User: Which surface of the target does this antibody Fv cover? The target is the HTH HARE-type domain of the probable DNA-directed RNA polymerase subunit delta from Limosilactobacillus reuteri subsp. reuteri.

Target: LSMIEVAHAILAHHGKAMAFVDLTNEVQQYLGKSDEEIRERLAQFYTDLNVDGSFISLGDNTWGLRAW

Starting design: VH: QVQLVQSGAEVKKPGASVKVSCKGSGYTNLYYLTHWVRQAPGQRLEWIGEILQANGFPKYNQKFKGRVTLTVDISASTAYMELSSLRSEDTAVYYCARNDILSSEGTGLRIWGQGTLVTVSS VL: DVVMTQSPLSLPVTPGEPASISCRSSQSLLHSGGYTTLNWYLQKPGQSPQLLIYGVSNRASGVPDRFSGSGSGTDFTLKISRVEAEDVGVYYCMQNFNGRPTFGQGTKVEIK

Modelled complex:
């Protein structure tokens, strides 16, 4: 599973908006990745959240699902 | 100490372009957004766009899309804003400002450059 | 775009007295997650803007506790409990609903 797919599932399950850093930490735990592996993908993950039509920015880098 | 230093004032004719630089110092990572905001004389602040230093991913205020280009030079810790097809109403002080995408505490625009006056006159 | 309307636009004050600035948005800034992105900035004469308050009510680092923010939905307030001479300048509210920030017109605070 990609980081963006896991992020979608995390948000759908929680039903609440999450700060980017908290969402990233939960994605990391789900995928079992090291801090270094996440840092290497962090810029792309941020970019993917912004371009994916399923996600909406709520300001101050806080994220939710558009379907809400 | 973290600082943003902008390039100097510019005087331009209508139809020209201007490129303003914003150099950071004292930074230890690339996970910040550089925002661009302008203030015309006697008017409110206006957001132009933002760009992620780490990979150059930009977002634009739709009002300026097509005339503004944001870029970064990662090795020089510098962000650039280029505004084309200048008009007299583009006369303003242009600011860069930044926030950190990894902060769990407020991400408001805490660090600002000194501003760059761009004057557009015939 | 969300339109931010400040009042008053000009606020002469006597040092030691309280001041209050209102900011109203053209639509609610409350999201389903309970988050509201409303910030306050001060631009002192001849300076760049500086962040005072983020997320409605949180003071930025180094901001004195005489500054406080409150409000919800469409109505927000910045209060200065006792104005000091160094507080003069233009105060701006800013919303960042859906990542598209807009600013109020500004409120000029000056010593009368």
């Amino acid at each position: 599973l990609s980081m963006i797919e896991v992020a979608h599932a995390i948000l759908a399950h929680h039903g609440k908006a999450m700060a980017f850093v908290d969402l990233t930490n939960e994605v990391q735990q789900y995928l079992g990745k090291s801090d270094e592996e996440i840092r290497e993908r962090l810029a792309q993950f941020y970019t993917d959240l912004n371009v994916d039509g399923s996600f909406i920015s709520l300001g101050d880098n806080t994220w939710g699902l558009r379907a809400w | 100490q973290v600082q943003l230093v902008q390039s100097g004032a510019e005087v331009k004719k209508p139809g020209a372009s201007v490129k303003v630089s914003c150099k950071g110092s004292g930074y230890t990572n690339l996970y910040y957004l550089t925002h661009w905001v302008r203030q015309a004389p006697g008017q409110r602040l206006e957001w132009i766009g933002e760009i992620l230093q780490a990979n150059g991913f930009p977002k634009y205020n739709q009002k300026f899309k097509g005339r503004v280009t944001l870029t970064v030079d990662i090795s020089a810790s510098t962000a650039y804003m280029e505004l084309s097809s200048l008009r007299s109403e583009d006369t303003a002080v242009y600011y860069c400002a930044r926030n950190d995408i990894l902060s769990s505490e407020g991400t408001g625009l805490r660090i600002w450059g000194q501003g760059t006056l761009v004057t557009v006159s015939s | 775009d969300v339109v931010m309307t400040q009042s008053p636009l000009s606020l002469p004050v006597t040092p030691g007295e309280p001041a209050s600035i209102s900011c109203r948005s053209s639509q609610s800034l409350l999201h389903s997650g309970g988050y509201t992105t409303l910030n306050w900035y001060l631009q002192k004469p001849g300076q760049s803007p500086q962040l005072l308050i983020y997320g409605v009510s949180n003071r930025a680092s180094g901001v004195p506790d005489r500054f406080s923010g409150s409000g919800s939905g469409t109505d927000f307030t910045l209060k200065i409990s006792r104005v000091e001479a160094e507080d003069v300048g233009v105060y701006y509210c800013m919303q960042n609903f859906n990542g598209r920030p807009t600013f109020g017109q500004g409120t000029k605070v000056e010593i009368k």

Expert: The heavy chain covers the target's helical face from R39 to V51, the light chain lies over the strands around L58, and both reach the loop at D60. Binder residues are marked heavy or light, unmarked ones are the target's, and numbering is sequential along each chain. Every structure and binding outcome here is computed, not measured.

User: What does light G33N+R100Q do?

Expert: The glycine grazes A17, and the arginine has no steady contact. The mutant ranks level with the start, which is kept. Light N33 reaches W68, without evident benefit.

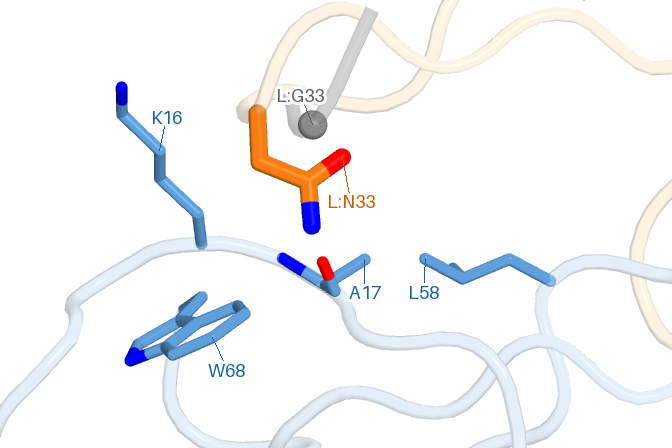
Light G33N near K16, A17 and W68, with the old side chain gray, the new orange and target residues blue. These views use one predicted model apiece and draw its polar contacts as dashes; the text counts only contacts that most of the models share.

User: And heavy K59T+S103F?

Expert: The lysine hydrogen-bonds to N50, and the serine brushes V21. This pair is predicted to bind worse. Threonine seems too short to keep the bond, while phenylalanine finds little to rest against.

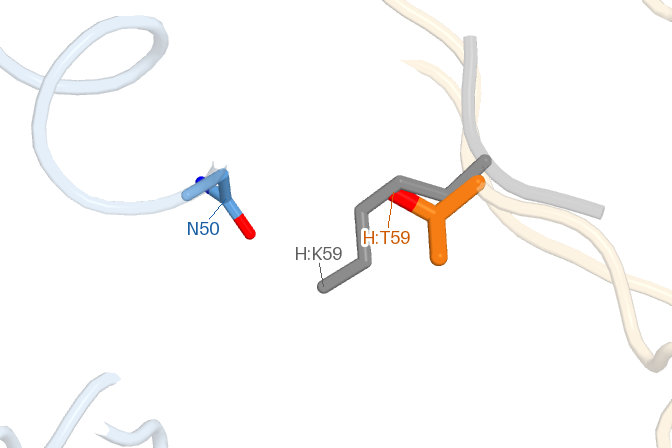
Heavy K59T beside N50.

User: What about heavy N55T + light T37K?

Expert: The asparagine touches A43 and bonds to T47; the threonine lies against G59 and D60. Both replacements are predicted to be tolerated. Heavy T55 preserves its contacts, and light K37 forms a salt bridge with D60, for no net gain.

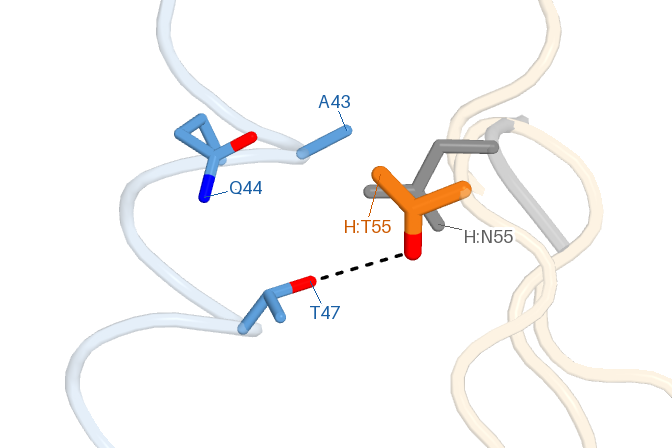
Heavy N55T beside A43 and T47.

User: Heavy F57P + light G99N?

Expert: The phenylalanine covers T47, N50 and V51; the glycine skims S57 and G59. The mutant ranks slightly worse. Proline keeps only T47, and heavy N55 loses its contacts, perhaps partly offset by light N99 bonding to S57.

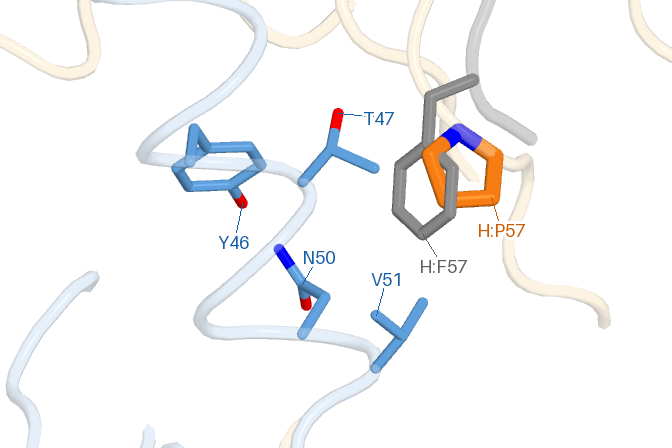
Heavy F57P near T47, N50 and V51.

User: How does heavy L33V fare?

Expert: The leucine rests on Y46. Shortening it leaves the ranking about the same. Valine still meets that ring, though heavy E50 loses its hydrogen bond to it.

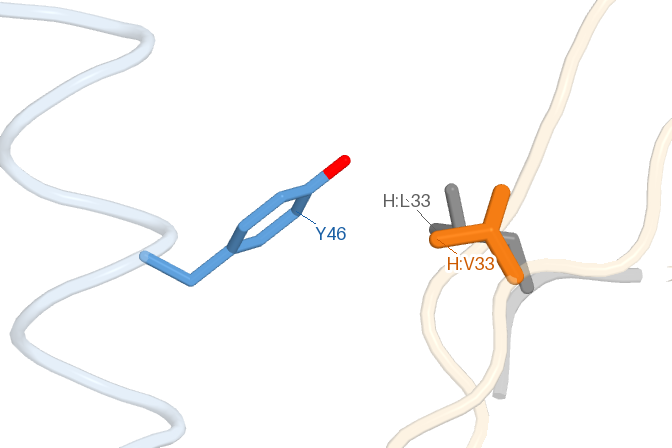
Heavy L33V beside Y46.

User: And heavy L33W + light N98W?

Expert: The leucine meets Y46, and the asparagine lightly touches I56 through G59. This mutant is predicted to bind far worse, with no reliable placement on the target. Two bulky rings may simply not fit.

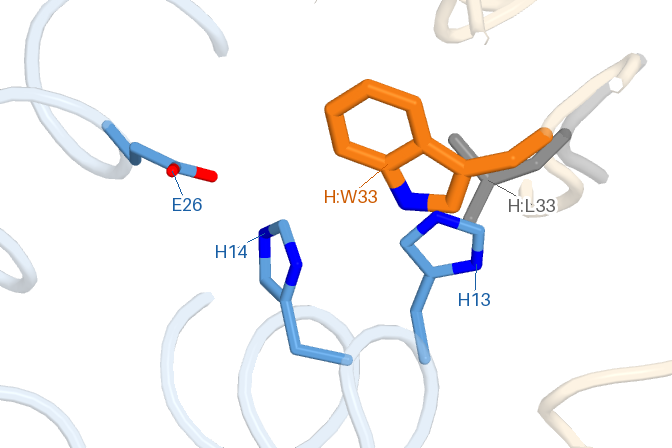
Heavy L33W, with the old binder laid onto the new pose, near target H13, H14 and E26.

User: Heavy K59E+L102V?

Expert: The lysine bonds to N50, and the leucine contacts L42. The pair ranks far worse, and its pose is too uncertain to read. Charge reversal, a shorter hydrophobic side chain or both could be responsible.

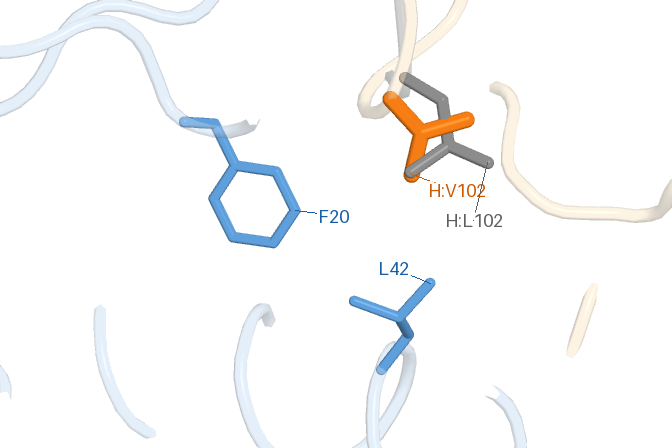
Heavy L102V near F20 and L42.

User: What happens with light G33S+Y35F?

Expert: The glycine grazes A17, while the tyrosine lies on A17 and T62. The pair is predicted to be tolerated, leaving the start as the best design so far. Serine reaches W68, and phenylalanine keeps the ring's contacts and adds L58, so the hydroxyl looks dispensable.

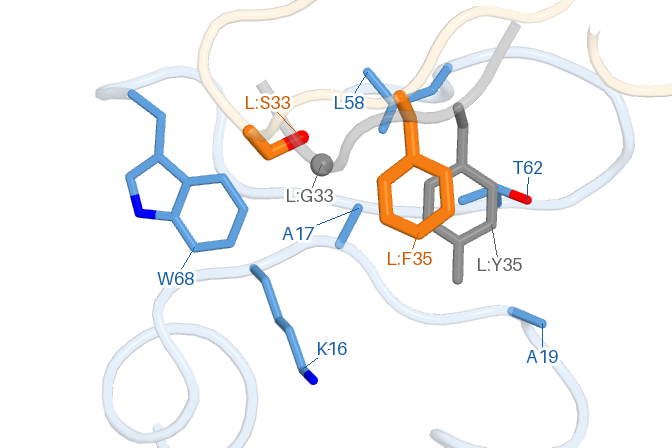
Light G33S+Y35F near A17, L58, T62 and W68.

User: Light G33N+N96E?

Expert: The glycine only brushes A17, and the asparagine L58 through D60. This mutant ranks better and becomes the best design so far. Light N33 meets K16 and W68, and light E96 settles against G59 despite the nearby negative charge of D60. Closer packing may outweigh that repulsion. The earlier neutral pair containing light G33N points toward the glutamate, without isolating it.

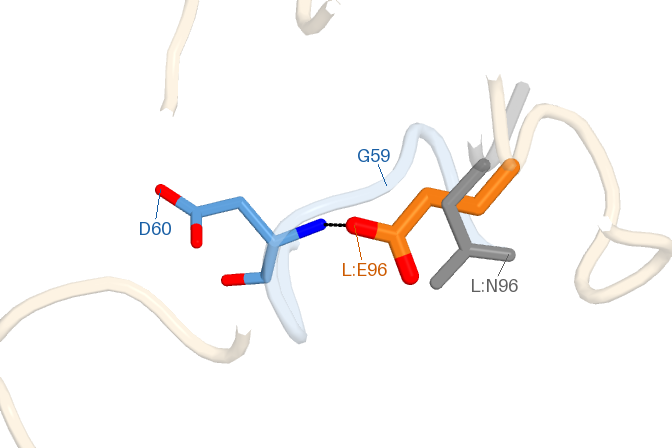
Light N96E beside G59 and D60.

User: What does heavy L33V do on this background?

Expert: The leucine again starts against Y46. Now the mutant is predicted to bind slightly better and is carried forward. Valine keeps the same contact, so the contacts do not explain the gain.

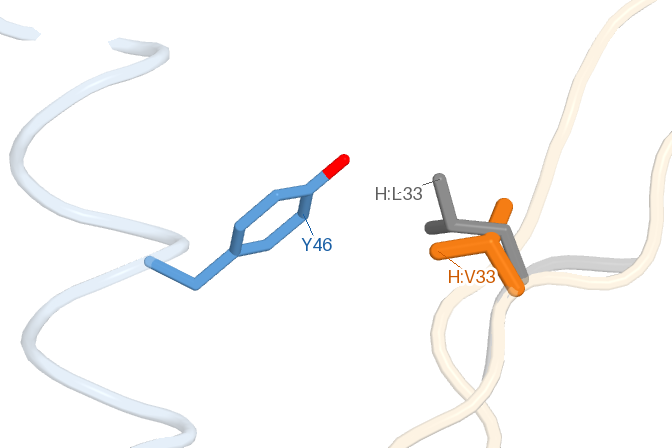
Heavy L33V against Y46.

User: Light Y35F+N98M?

Expert: The tyrosine touches A17 and L58 and bonds to T62; the asparagine touches I56 and bonds to R66 and the S57 backbone. The ranking hardly moves. The bonds to T62 and R66 vanish, but most packing and the backbone pairing with S57 survive, which apparently suffices.

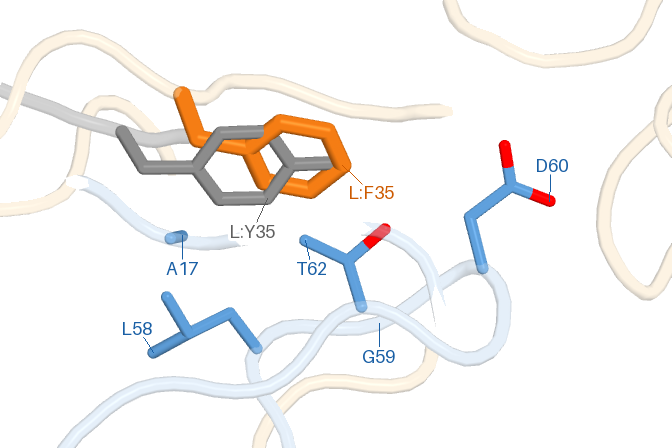
Light Y35F near A17, L58 and T62.

User: And heavy S104L + light E96T?

Expert: The serine skims V21; the glutamate rests on G59 and bonds to the D60 backbone. The pair is predicted to be severely damaging. Leucine gains packing with V21, but threonine scarcely reaches the loop, and heavy V33 loses Y46. The weakened hold on the loop is a plausible cause.

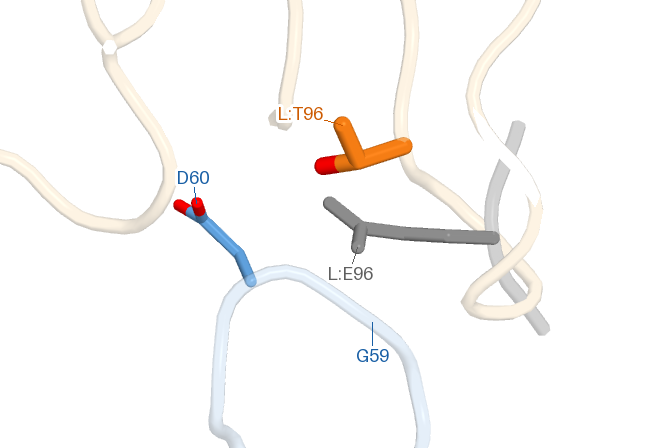
Light E96T beside G59 and D60.

User: Heavy Y31D + light E96D?

Expert: The tyrosine contacts L42 and bonds to the R39 backbone, while the glutamate holds G59 and D60. This mutant ranks on a par with the best design so far. Heavy D31 keeps L42 and forms a salt bridge with R39. Light D96 retains the loop contacts, suggesting that either acid serves.

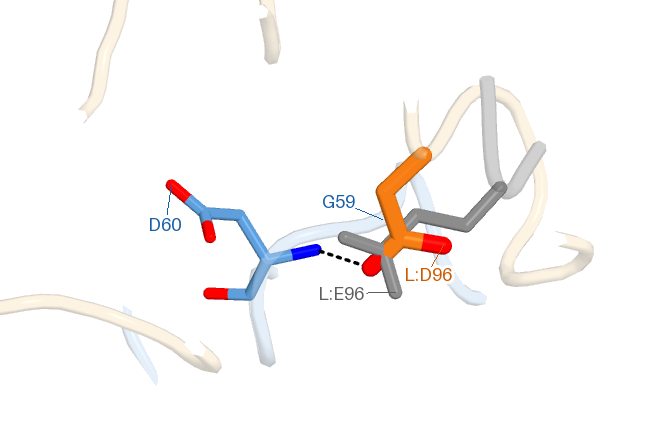
Light E96D beside G59 and D60.

User: What about light N33L?

Expert: The asparagine sits against W68. With leucine, the design is predicted to bind far worse. It touches A17 and W68, but neighboring light S32 loses its bond to the W68 backbone. Tolerated mutants lose that bond too, so the contacts explain little; a bulky nonpolar group may suit this loop poorly.

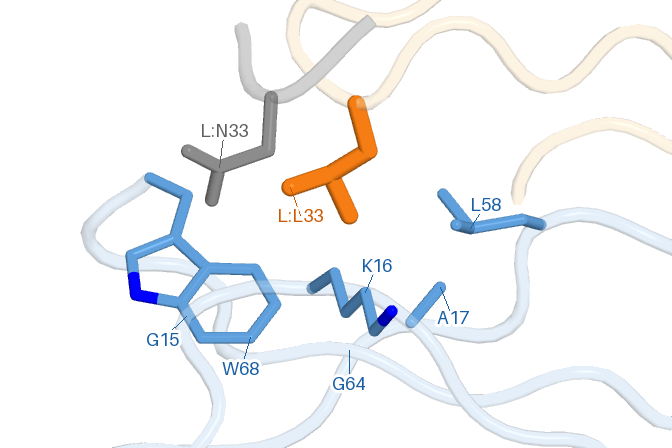
Light N33L near G15, A17 and W68.

User: Light Y35N?

Expert: The tyrosine spans A17, L58 and T62. Its replacement is predicted to be tolerated, although asparagine merely brushes L58. A new backbone bond between light N33 and A17 may compensate.

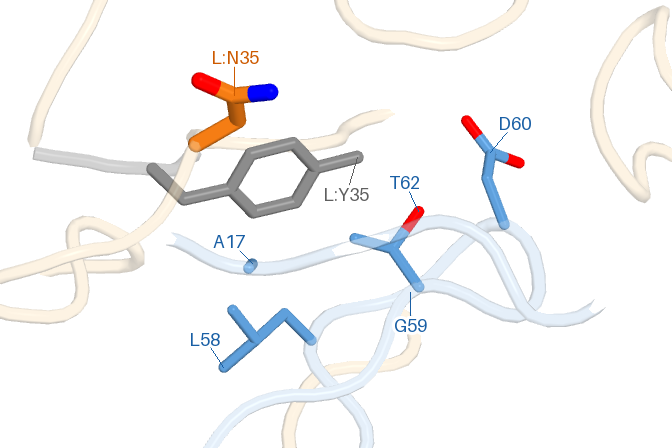
Light Y35N near A17, L58 and T62.

User: How about light H31T+E96T?

Expert: The histidine lies on L58 and W68, and the glutamate on G59 and D60. The mutant ranks far worse. Light T31 keeps only L58, and light T96 loses the bond to the D60 backbone. That threonine is again suspect, though never tested alone.

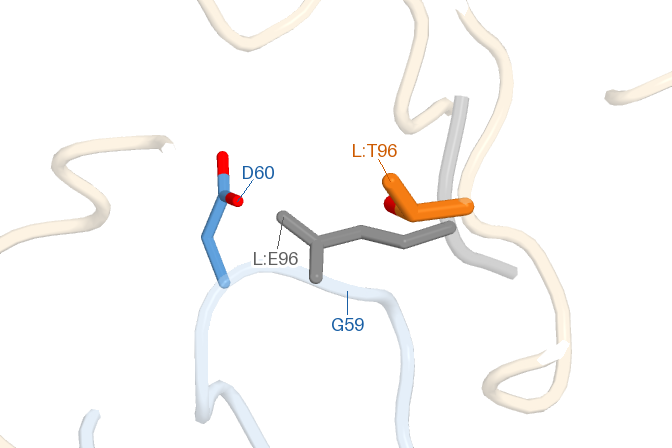
Light E96T near G59 and D60.

User: Heavy N55S + light E96Y?

Expert: The asparagine engages A43 and T47, and the glutamate G59 and D60. Predicted binding is far worse, and no dependable pose emerges. Tyrosine may crowd the loop, though the serine could contribute.

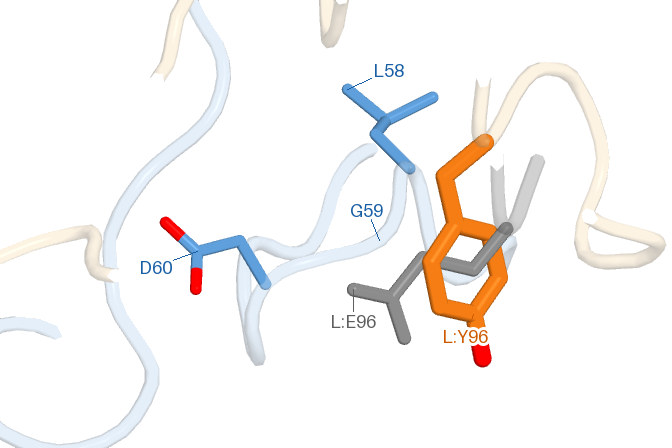
Light E96Y near L58, G59 and D60.

User: And heavy S103A + light T37S?

Expert: The serine grazes V21; the threonine touches G59 and bonds to D60. The pair is predicted to be slightly advantageous and becomes the best design so far. Alanine still only grazes V21, and light S37 keeps G59 but gives up D60, which gains a bond from the heavy G108 backbone. Smaller side chains may let the loops settle.

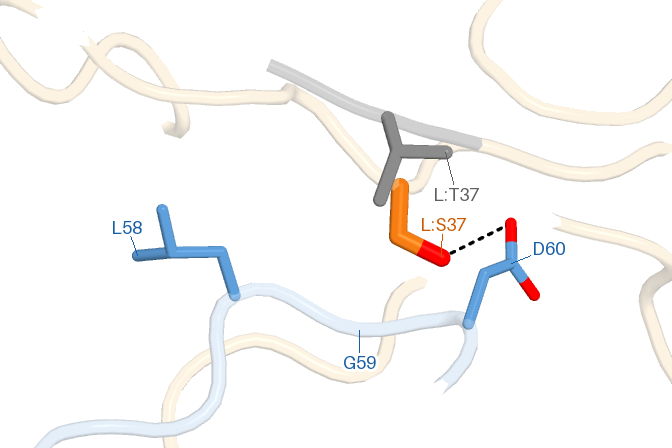
Light T37S near L58, G59 and D60.

User: Heavy G106P + light Y35F?

Expert: The glycine skims D60; the tyrosine now contacts G59 and T62 and bonds to D60. The ranking is essentially unchanged, so neither replacement is kept. Proline leans on D60, and phenylalanine on L58, G59 and T62, again suggesting that the hydroxyl matters little.

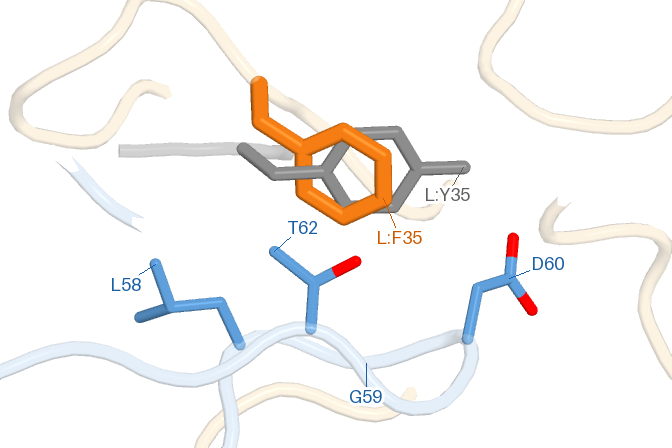
Light Y35F near L58, G59, D60 and T62.

User: Which design is best overall?

Expert: The one carrying heavy L33V+S103A and light G33N+T37S+N96E. It ranks far better than the start, with a confidently predicted interface.

Its sequence: VH: QVQLVQSGAEVKKPGASVKVSCKGSGYTNLYYVTHWVRQAPGQRLEWIGEILQANGFPKYNQKFKGRVTLTVDISASTAYMELSSLRSEDTAVYYCARNDILASEGTGLRIWGQGTLVTVSS VL: DVVMTQSPLSLPVTPGEPASISCRSSQSLLHSNGYTSLNWYLQKPGQSPQLLIYGVSNRASGVPDRFSGSGSGTDFTLKISRVEAEDVGVYYCMQEFNGRPTFGQGTKVEIK

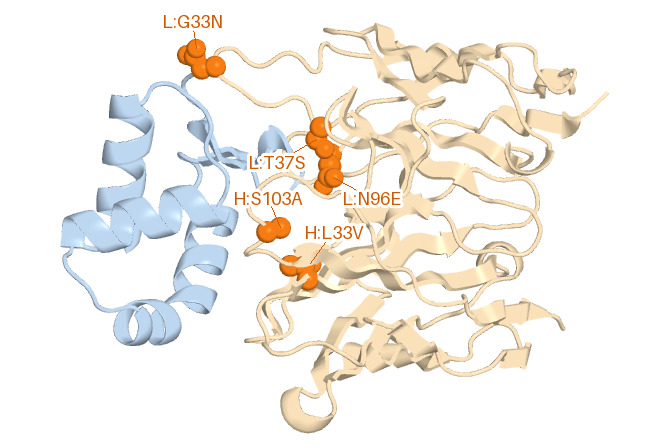
The final complex, with the target pale blue, the binder pale orange and the changed side chains as orange spheres.

User: What does this target want from a binder?

Expert: On the helical face, the predictions favor hydrophobic packing: heavy V33, L52 and I101 around Y46, heavy L102 on F20 and L42, and the heavy F57 ring across T47, N50 and V51. Polar partners complete it, with asparagine or threonine at heavy 55 for T47 and lysine at heavy 59 for N50.

Across the strands and loops, they favor an acid at light 96 against G59, despite nearby D60, a small polar residue at light 33 beside W68, and backbone pairing between light 98 and S57. Light 35 is permissive, and extra salt bridges bring no evident gain.

The clearest thing to avoid is leucine at light 33. Paired replacements, where blame is less certain, also argue against threonine or tyrosine at light 96, tryptophans at heavy 33 and light 98, losing the heavy 59 lysine and, more mildly, proline at heavy 57.